Engineer: An arginine on a strand of our target, a DUF1659 domain-containing protein, touches both chains of an antibody Fv.

The target sequence is: MNFELAEQSIQYTFGNKRYTNGLKSRMIKNVKKGAAADDLKKVGQAIAGLQEDSLDDVILVQKQRVIEAAE

The starting Fv is: VH: QVQLVQSGAEVKKPGASVKVSCKAFGYGFTRDIIHWVRQAPGQGLEWVGWIIIETGIPNYAQKFQGRVTMTRDTSISTAYMELSRLRSDDTAVYYCARNLPRDLALGIWGQGTMVTVSS VL: DIQMTQSPSSVSASVGDRVTIACRASESVDDDLNWYQQRPGKAPQLLIYAASNLKSGVPSRFSGSGSGTDFTLTINSLQPEDFATYYCQQDQFLPMTFGGGTKLEIK

Modelled complex:
């Protein structure tokens, strides 16, 4: 049995004391297969800069389908 | 004062491509995000994607992935959306928009560009 | 993708009336919910951002409320210029998604 990527998303967590628990999350769905981690971080940093926040976390979230292995 | 001005209406045949421009005025463009939203005749609004101007990195709604390309030219404060392999259901008004400061709500909209795809 | 459901799809009302429009998200969007007004042949214009904040220059007769999945736009004392189509939109998730719209017509 193998895994095949079905979906991936990236969750950005932004920090600022104006937020209720000091944190706000945003999720970007349909992240392209093979997206470079550096590019994902650059996007998060750009959004954080626009929001005048810190970028506190970047989490790649994947759903993988179990499929039959080919040998 | 702050505004987005789009290129003029386009009429295209199925299978062709279209490139719409969106020029920013009265505001710093480099640290901006430009969104593209379309509206088919008599229909609602549909988000096509965005481009982060500083990085040039776009994100597209899944239904446009593989057919849309968003780019920008910071030297002339202009963003572009190109849609390829056009079909009749791509007929719509295409808007560019920018978010508010410190928020992602779409605070400033271009006037819209009508793209008509017909045989 | 987050589905946004608006109700009603249309409403007829008179000048001076109070109108309420509902928007429901398929999962929680916290307070990341915006409202737009679109007059025929015009680009949409932002009215309300982050569920309840009026954009600068929007009349105080407009108000927004709600959080999570259920949101409301209210127009107090309807004016002739308020007859338009109204859209809700979430921006917590990409792709950003819009409601189907509510057309407000003069009775």
């Amino acid at each position: 049995m193998n895994f095949e990527l079905a979906e991936q998303s990236i969750q950005y967590t932004f920090g600022n004391k104006r937020y209720t628990n000091g944190l706000k999350s945003r999720m970007i769905k349909n992240v392209k297969k093979g997206a470079a981690a550096d590019d994902l971080k650059k996007v998060g940093q750009a959004i954080a800069g626009l929001q005048e926040d810190s970028l506190d976390d970047v989490i790649l979230v994947q759903k993988q389908r179990v499929i039959e292995a080919a040998e | 004062q702050v505004q987005l001005v789009q290129s003029g209406a386009e009429v295209k045949k199925p299978g062709a491509s279209v490139k719409v421009s969106c020029k920013a005025f009265g505001y710093g463009f480099t640290r901006d995000i430009i969104h593209w939203v379309r509206q088919a005749p008599g229909q609602g609004l549909e988000w096509v994607g965005w481009i982060i101007i500083e990085t040039g990195i776009p994100n597209y709604a899944q239904k446009f992935q593989g057919r849309v390309t968003m780019t920008r030219d910071t030297s002339i404060s202009t963003a572009y959306m190109e849609l390829s392999r056009l079909r009749s259901d791509d007929t719509a008004v295409y808007y560019c928009a920018r978010n508010l400061p410190r928020d992602l709500a779409l605070g400033i909209w271009g006037q819209g560009t009508m793209v008509t795809v017909s045989s | 993708d987050i589905q946004m459901t608006q109700s009603p799809s249309s409403v007829s009302a008179s000048v001076g009336d109070r109108v309420t429009i509902a928007c429901r998200a398929s999962e929680s969007v916290d307070d990341d919910l915006n409202w737009y007004q679109q007059r025929p042949g015009k680009a949409p214009q932002l009215l309300i951002y982050a569920a309840s904040n009026l954009k600068s220059g929007v009349p105080s007769r407009f108000s927004g409320s709600g959080s999570g999945t259920d949101f409301t736009l209210t127009i107090n004392s309807l004016q002739p210029e308020d007859f338009a189509t109204y859209y809700c939109q979430q921006d917590q998730f990409l792709p950003m998604t819009f409601g189907g719209g509510t057309k407000l017509e003069i009775k």

How do they meet?

Analyst: With each chain numbered sequentially, that is target Arg26, which forms a salt bridge with light-chain Asp91 and lies against heavy-chain Leu104. CDR-L3 pairs its backbone with that strand, while the heavy chain covers a target helix bearing Val43, Ile47 and Leu50. All structures and binding outcomes here are computed, with no experiment behind them.

Engineer: The start is our first reference, the design to beat. What about tyrosine in place of heavy-chain Asp103?

Analyst: This CDR-H3 aspartate only grazes target Leu50. Predicted affinity is higher with tyrosine, which joins the reference. It too only grazes Leu50, so the contacts don't explain the gain.

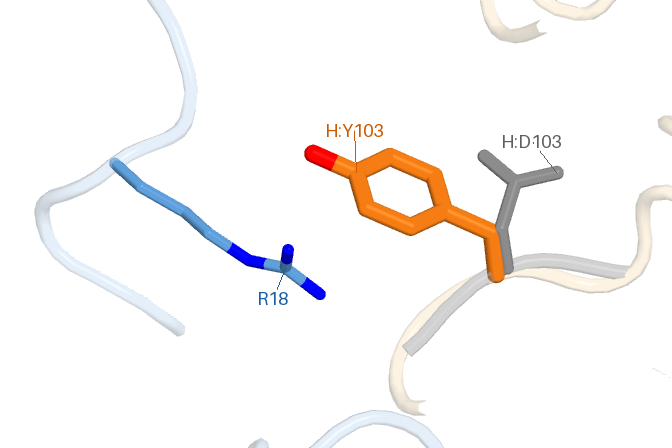
Tyrosine (orange) in place of heavy-chain Asp103 (gray), with target Arg18 (blue). Here and below, any dashes link polar atoms that lie close in one sampled model; the description keeps to bonds found in a majority of the models.

Engineer: And tryptophan in place of light-chain Gln92?

Analyst: Gln92, in CDR-L3, shares a backbone hydrogen bond with target Met27. The mutation lowers predicted affinity and is dropped. Tryptophan loses that bond and merely brushes target Lys24 through Met27, although heavy-chain Ile52 gains contact with target Ile47 and light-chain Asp32 with target Arg26. The large indole may fit poorly beside the strand.

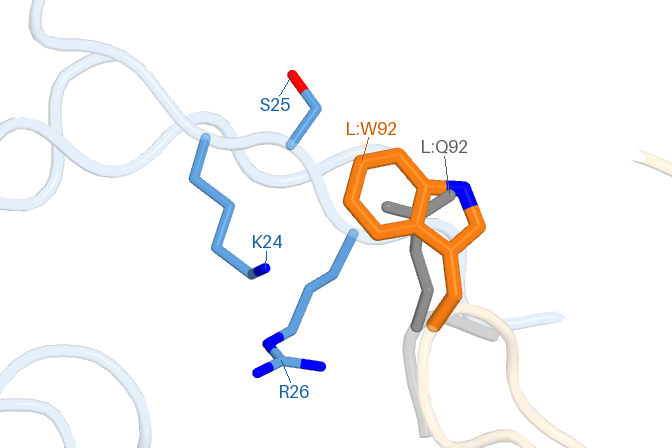
Tryptophan in place of light-chain Gln92, with target Lys24, Ser25 and Arg26.

Engineer: What does arginine do in place of heavy-chain Leu104?

Analyst: This CDR-H3 leucine rests against target Arg26. Predicted affinity is lower, so leucine stays. The new arginine hydrogen-bonds to target Gln51 but puts a positive charge beside Arg26, and repulsion probably outweighs the bond.

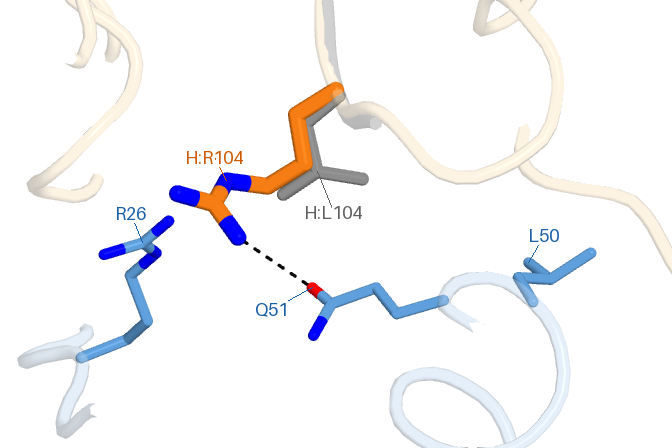
Arginine in place of heavy-chain Leu104, with target Arg26, Leu50 and Gln51.

Engineer: How about aspartate in place of light-chain Pro95?

Analyst: The CDR-L3 proline scarcely reaches target Lys29 and Asn30. This trial gives higher predicted affinity, and the reference now carries light-chain Asp95 alongside heavy-chain Tyr103. Aspartate nestles against target Ile28 and Lys29 and hydrogen-bonds to the backbone of Lys29 and Asn30. A carboxylate can accept bonds from backbone amides, as proline's ring cannot, which likely explains the gain.

Other contacts shift too. Light-chain Asp32 gains a salt bridge to target Arg26, light-chain Gln92 bonds to the backbone of target Ser25, and heavy-chain Leu104 reaches target Leu50. Heavy-chain Trp50 loses target Ile47, and light-chain Leu94 loses its backbone bond to target Lys29.

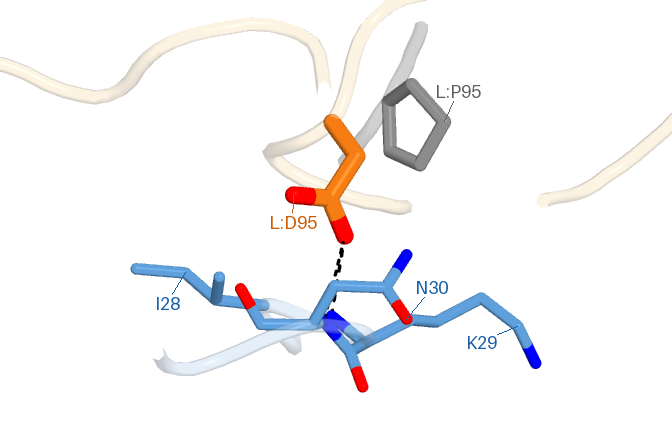
Aspartate in place of light-chain Pro95, with target Ile28, Lys29 and Asn30.

Engineer: What comes of serine in place of heavy-chain Asp32?

Analyst: That CDR-H1 aspartate has no lasting contact with the target. Predicted affinity is about the same, and the reference stands. Serine makes no lasting contact either, though neighboring heavy-chain Arg31 gains a hydrogen bond to the backbone of target Gly49.

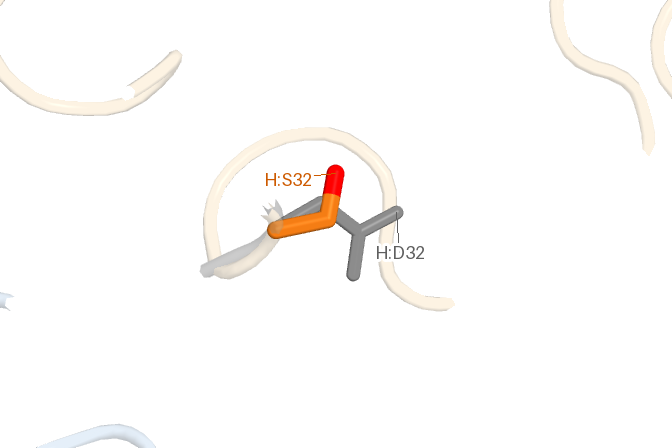
Serine in place of heavy-chain Asp32, with no target residue close enough to draw.

Engineer: And asparagine in place of light-chain Asp31?

Analyst: Asp31, in CDR-L1, just skims target Lys24. Predicted affinity hardly moves, so aspartate remains. Asparagine skims the same lysine, suggesting that this charge contributes little.

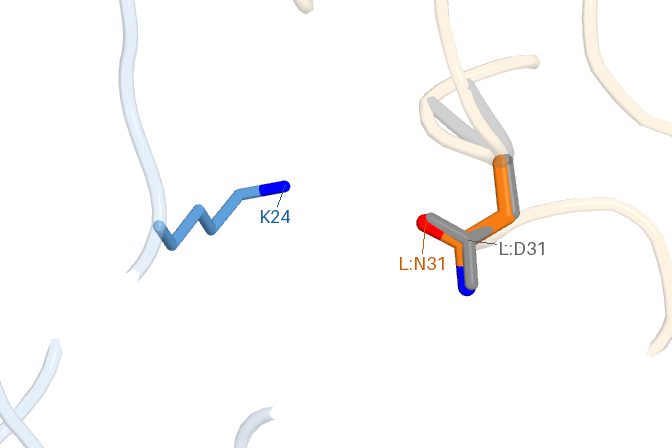
Asparagine in place of light-chain Asp31, with target Lys24.

Engineer: Next door, what about tryptophan in place of light-chain Asp32?

Analyst: This aspartate forms salt bridges with target Lys24 and Arg26. Predicted affinity stays roughly level, and the mutation isn't kept. Tryptophan lies against both residues and target Tyr19. Light-chain Asp30 takes up a salt bridge to Lys24 and heavy-chain Arg102 engages target Arg18, while CDR-L3 loses some packing on target Met27 and Lys29. The gains plausibly offset the losses.

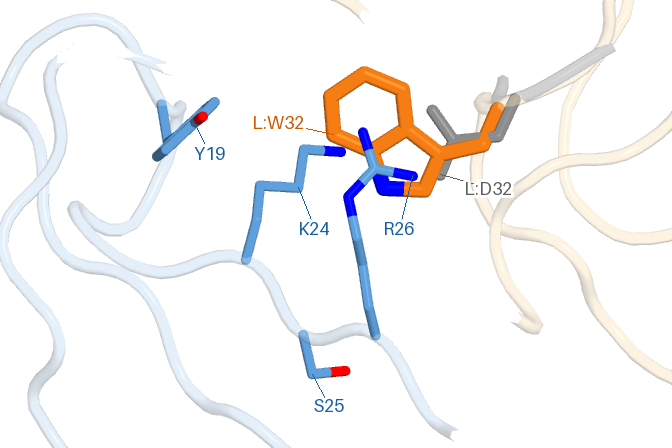
Tryptophan in place of light-chain Asp32, with target Tyr19, Lys24, Ser25 and Arg26.

Engineer: How does phenylalanine fare in place of light-chain Gln92?

Analyst: In this reference, the glutamine bonds to the backbone of target Ser25. There is no real change in predicted affinity, so it stays. Phenylalanine sits against Ser25 and target Met27 and restores the backbone bond to Met27, while light-chain Leu94 loses its packing on target Arg26. It looks like an even trade.

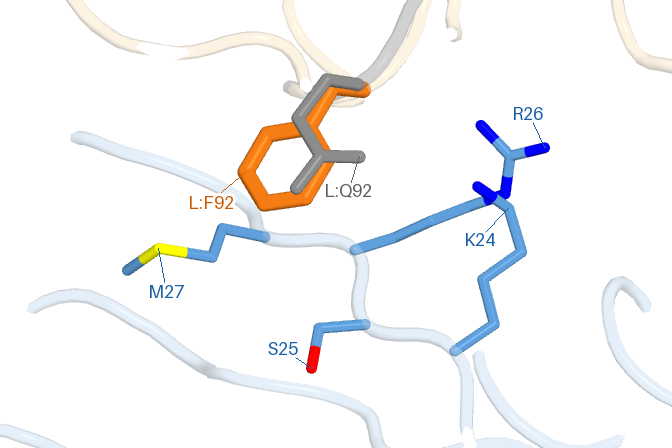
Phenylalanine in place of light-chain Gln92, with target Lys24, Ser25, Arg26 and Met27.

Engineer: What about glutamine in place of heavy-chain Arg102?

Analyst: This CDR-H3 arginine leans on target Glu52, near the like charge of target Arg18. Predicted affinity is essentially unchanged, and the reference holds. Glutamine keeps the Glu52 contact and adds a hydrogen bond to it, while heavy-chain Asn99 loses target Leu50. Removing the charge may relieve repulsion from Arg18 but sacrifice attraction to Glu52.

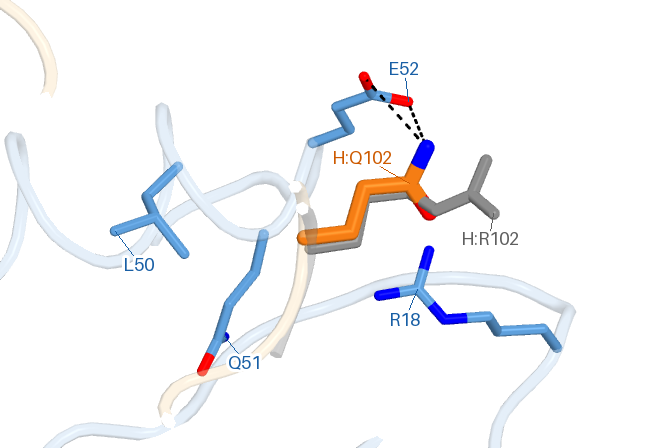
Glutamine in place of heavy-chain Arg102, with target Arg18, Leu50, Gln51 and Glu52.

Engineer: And isoleucine in place of heavy-chain Tyr103?

Analyst: The tyrosine has only glancing contact with target Leu50. The two have similar predicted affinity, so tyrosine is retained. Isoleucine's contact is equally faint, and light-chain Gln92 regains its backbone bond to target Met27. Perhaps the earlier gain came from removing aspartate, since an aromatic ring seems unnecessary.

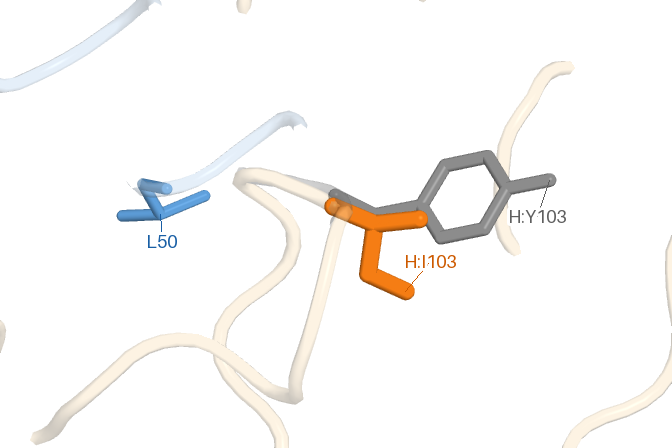
Isoleucine in place of heavy-chain Tyr103, with target Leu50.

Engineer: What happens with proline in place of heavy-chain Ile52?

Analyst: Ile52, in CDR-H2, covers Val43 and Ala46 on the target helix. Predicted affinity comes out lower, and isoleucine stays. Proline loses Val43 and hardly reaches Ala46, though heavy-chain Trp50 and Thr55 pick up target Ile47 and Lys42, respectively. Lost hydrophobic cover is the likely cost, and proline may also strain the loop.

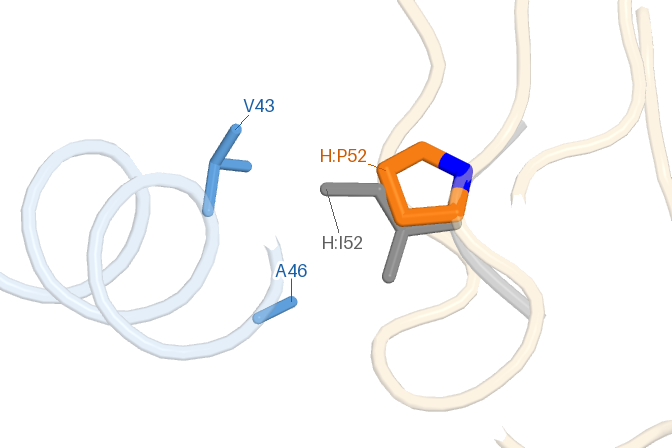
Proline in place of heavy-chain Ile52, with target Val43 and Ala46.

Engineer: How about methionine in place of heavy-chain Asn99?

Analyst: This CDR-H3 asparagine sits against target Leu50. The trial leaves predicted affinity about where it was, and the reference is unchanged. Methionine only brushes Leu50, which heavy-chain Leu104 also stops covering, and light-chain Leu94 loses packing on target Met27. New contacts from heavy-chain Ile33 to target Ile47 and heavy-chain Arg102 to target Arg18 may compensate.

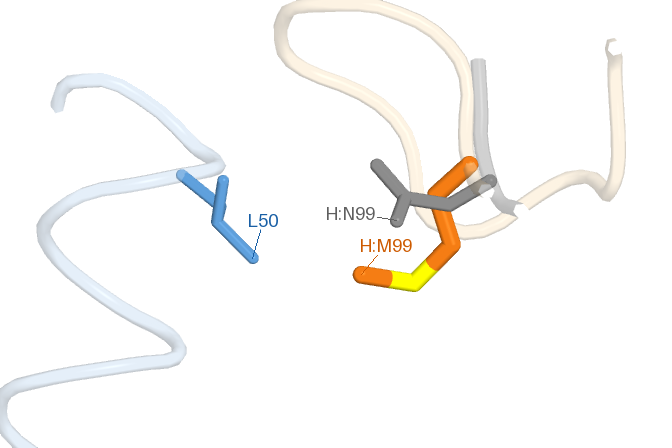
Methionine in place of heavy-chain Asn99, with target Leu50.

Engineer: And tyrosine in place of light-chain Asp95?

Analyst: The aspartate touches target Ile28 and bonds to the backbone of target Lys29 and Asn30. With tyrosine, predicted affinity is lower, so aspartate is kept. The ring only grazes Lys29, the backbone bonds vanish, and light-chain Asp1 loses its hydrogen bond to Asn30. As with proline, this suggests that the target loop prefers a compact hydrogen-bond acceptor.

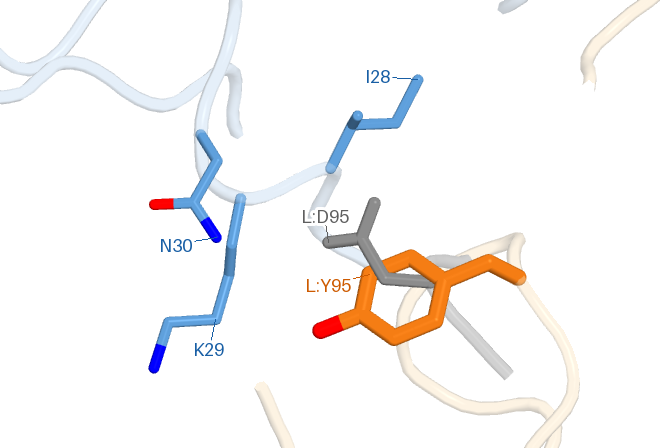
Tyrosine in place of light-chain Asp95, with target Ile28, Lys29 and Asn30.

Engineer: What does aspartate do in place of light-chain Gln92?

Analyst: The glutamine's partner is still the backbone of target Ser25. Predicted affinity is comparable, and the mutation is not carried forward. Aspartate swaps that bond for a salt bridge to target Lys24, which light-chain Asp30 also engages, while heavy-chain Asn99 loses target Leu50. Salt bridges can add little once the cost of shedding water is paid, which may apply here.

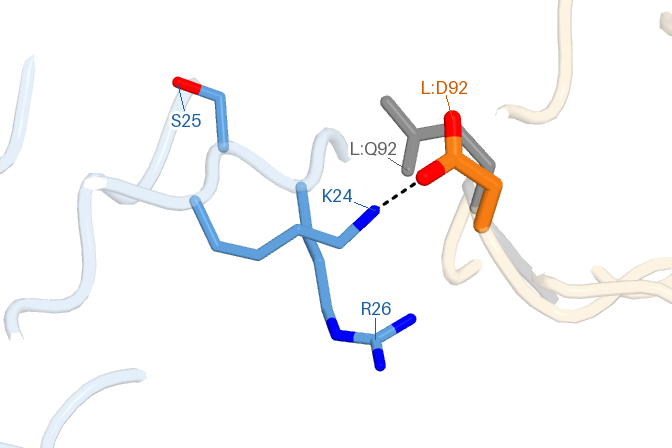
Aspartate in place of light-chain Gln92, with target Lys24, Ser25 and Arg26.

Engineer: And histidine in place of light-chain Gln92?

Analyst: It replaces the same side chain bonded to target Ser25. Predicted affinity again holds about steady, and glutamine remains. Histidine only skims target Ser25, Arg26 and Met27, so the Ser25 bond appears dispensable.

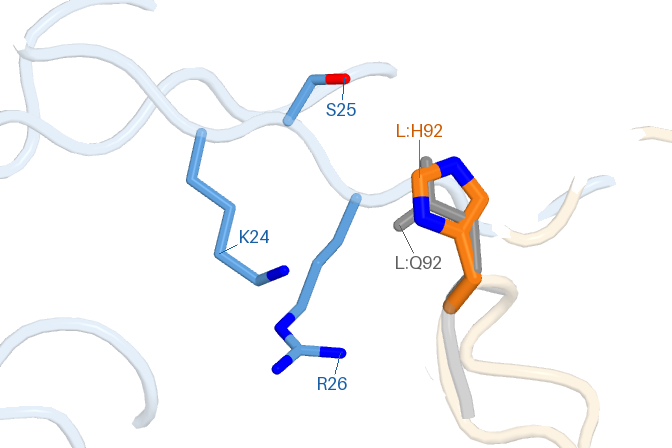
Histidine in place of light-chain Gln92, with target Lys24, Ser25 and Arg26.

Engineer: Which design is best overall?

Analyst: The one with tyrosine in place of heavy-chain Asp103 and aspartate in place of light-chain Pro95. Its predicted affinity is far higher than the start's, and its interface is modelled with confidence.

Its sequence is: VH: QVQLVQSGAEVKKPGASVKVSCKAFGYGFTRDIIHWVRQAPGQGLEWVGWIIIETGIPNYAQKFQGRVTMTRDTSISTAYMELSRLRSDDTAVYYCARNLPRYLALGIWGQGTMVTVSS VL: DIQMTQSPSSVSASVGDRVTIACRASESVDDDLNWYQQRPGKAPQLLIYAASNLKSGVPSRFSGSGSGTDFTLTINSLQPEDFATYYCQQDQFLDMTFGGGTKLEIK

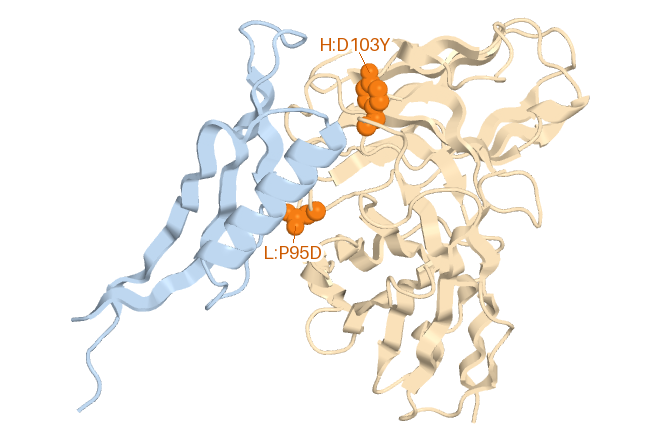
The final complex, with the target pale blue, the binder pale orange, and heavy-chain Tyr103 and light-chain Asp95 as orange spheres.

Engineer: So what does this target want from a binder?

Analyst: The predictions favor CDR-L3 running along the target strand, with aspartate at light-chain position 95 to bond to the backbone of target Lys29 and Asn30. Light-chain Asp91 pairs with target Arg26, and light-chain Phe93 and Leu94 cover target Met27 through Lys29, although no trial varies those three. Target Lys24 and Arg26 accept either an acid or a broad aromatic ring at light-chain position 32.

On the heavy chain, they favor branched hydrophobic side chains: Ile52 against target Val43 and Ala46, and Leu104 against target Arg26 and Leu50. Heavy-chain position 103 does better with tyrosine than aspartate, and isoleucine serves about equally.

They disfavor a positive charge at heavy-chain position 104, proline at heavy-chain position 52, and proline or tyrosine at light-chain position 95. Light-chain position 92 tolerates varied chemistry, with only tryptophan, tried on an earlier reference, lowering predicted affinity.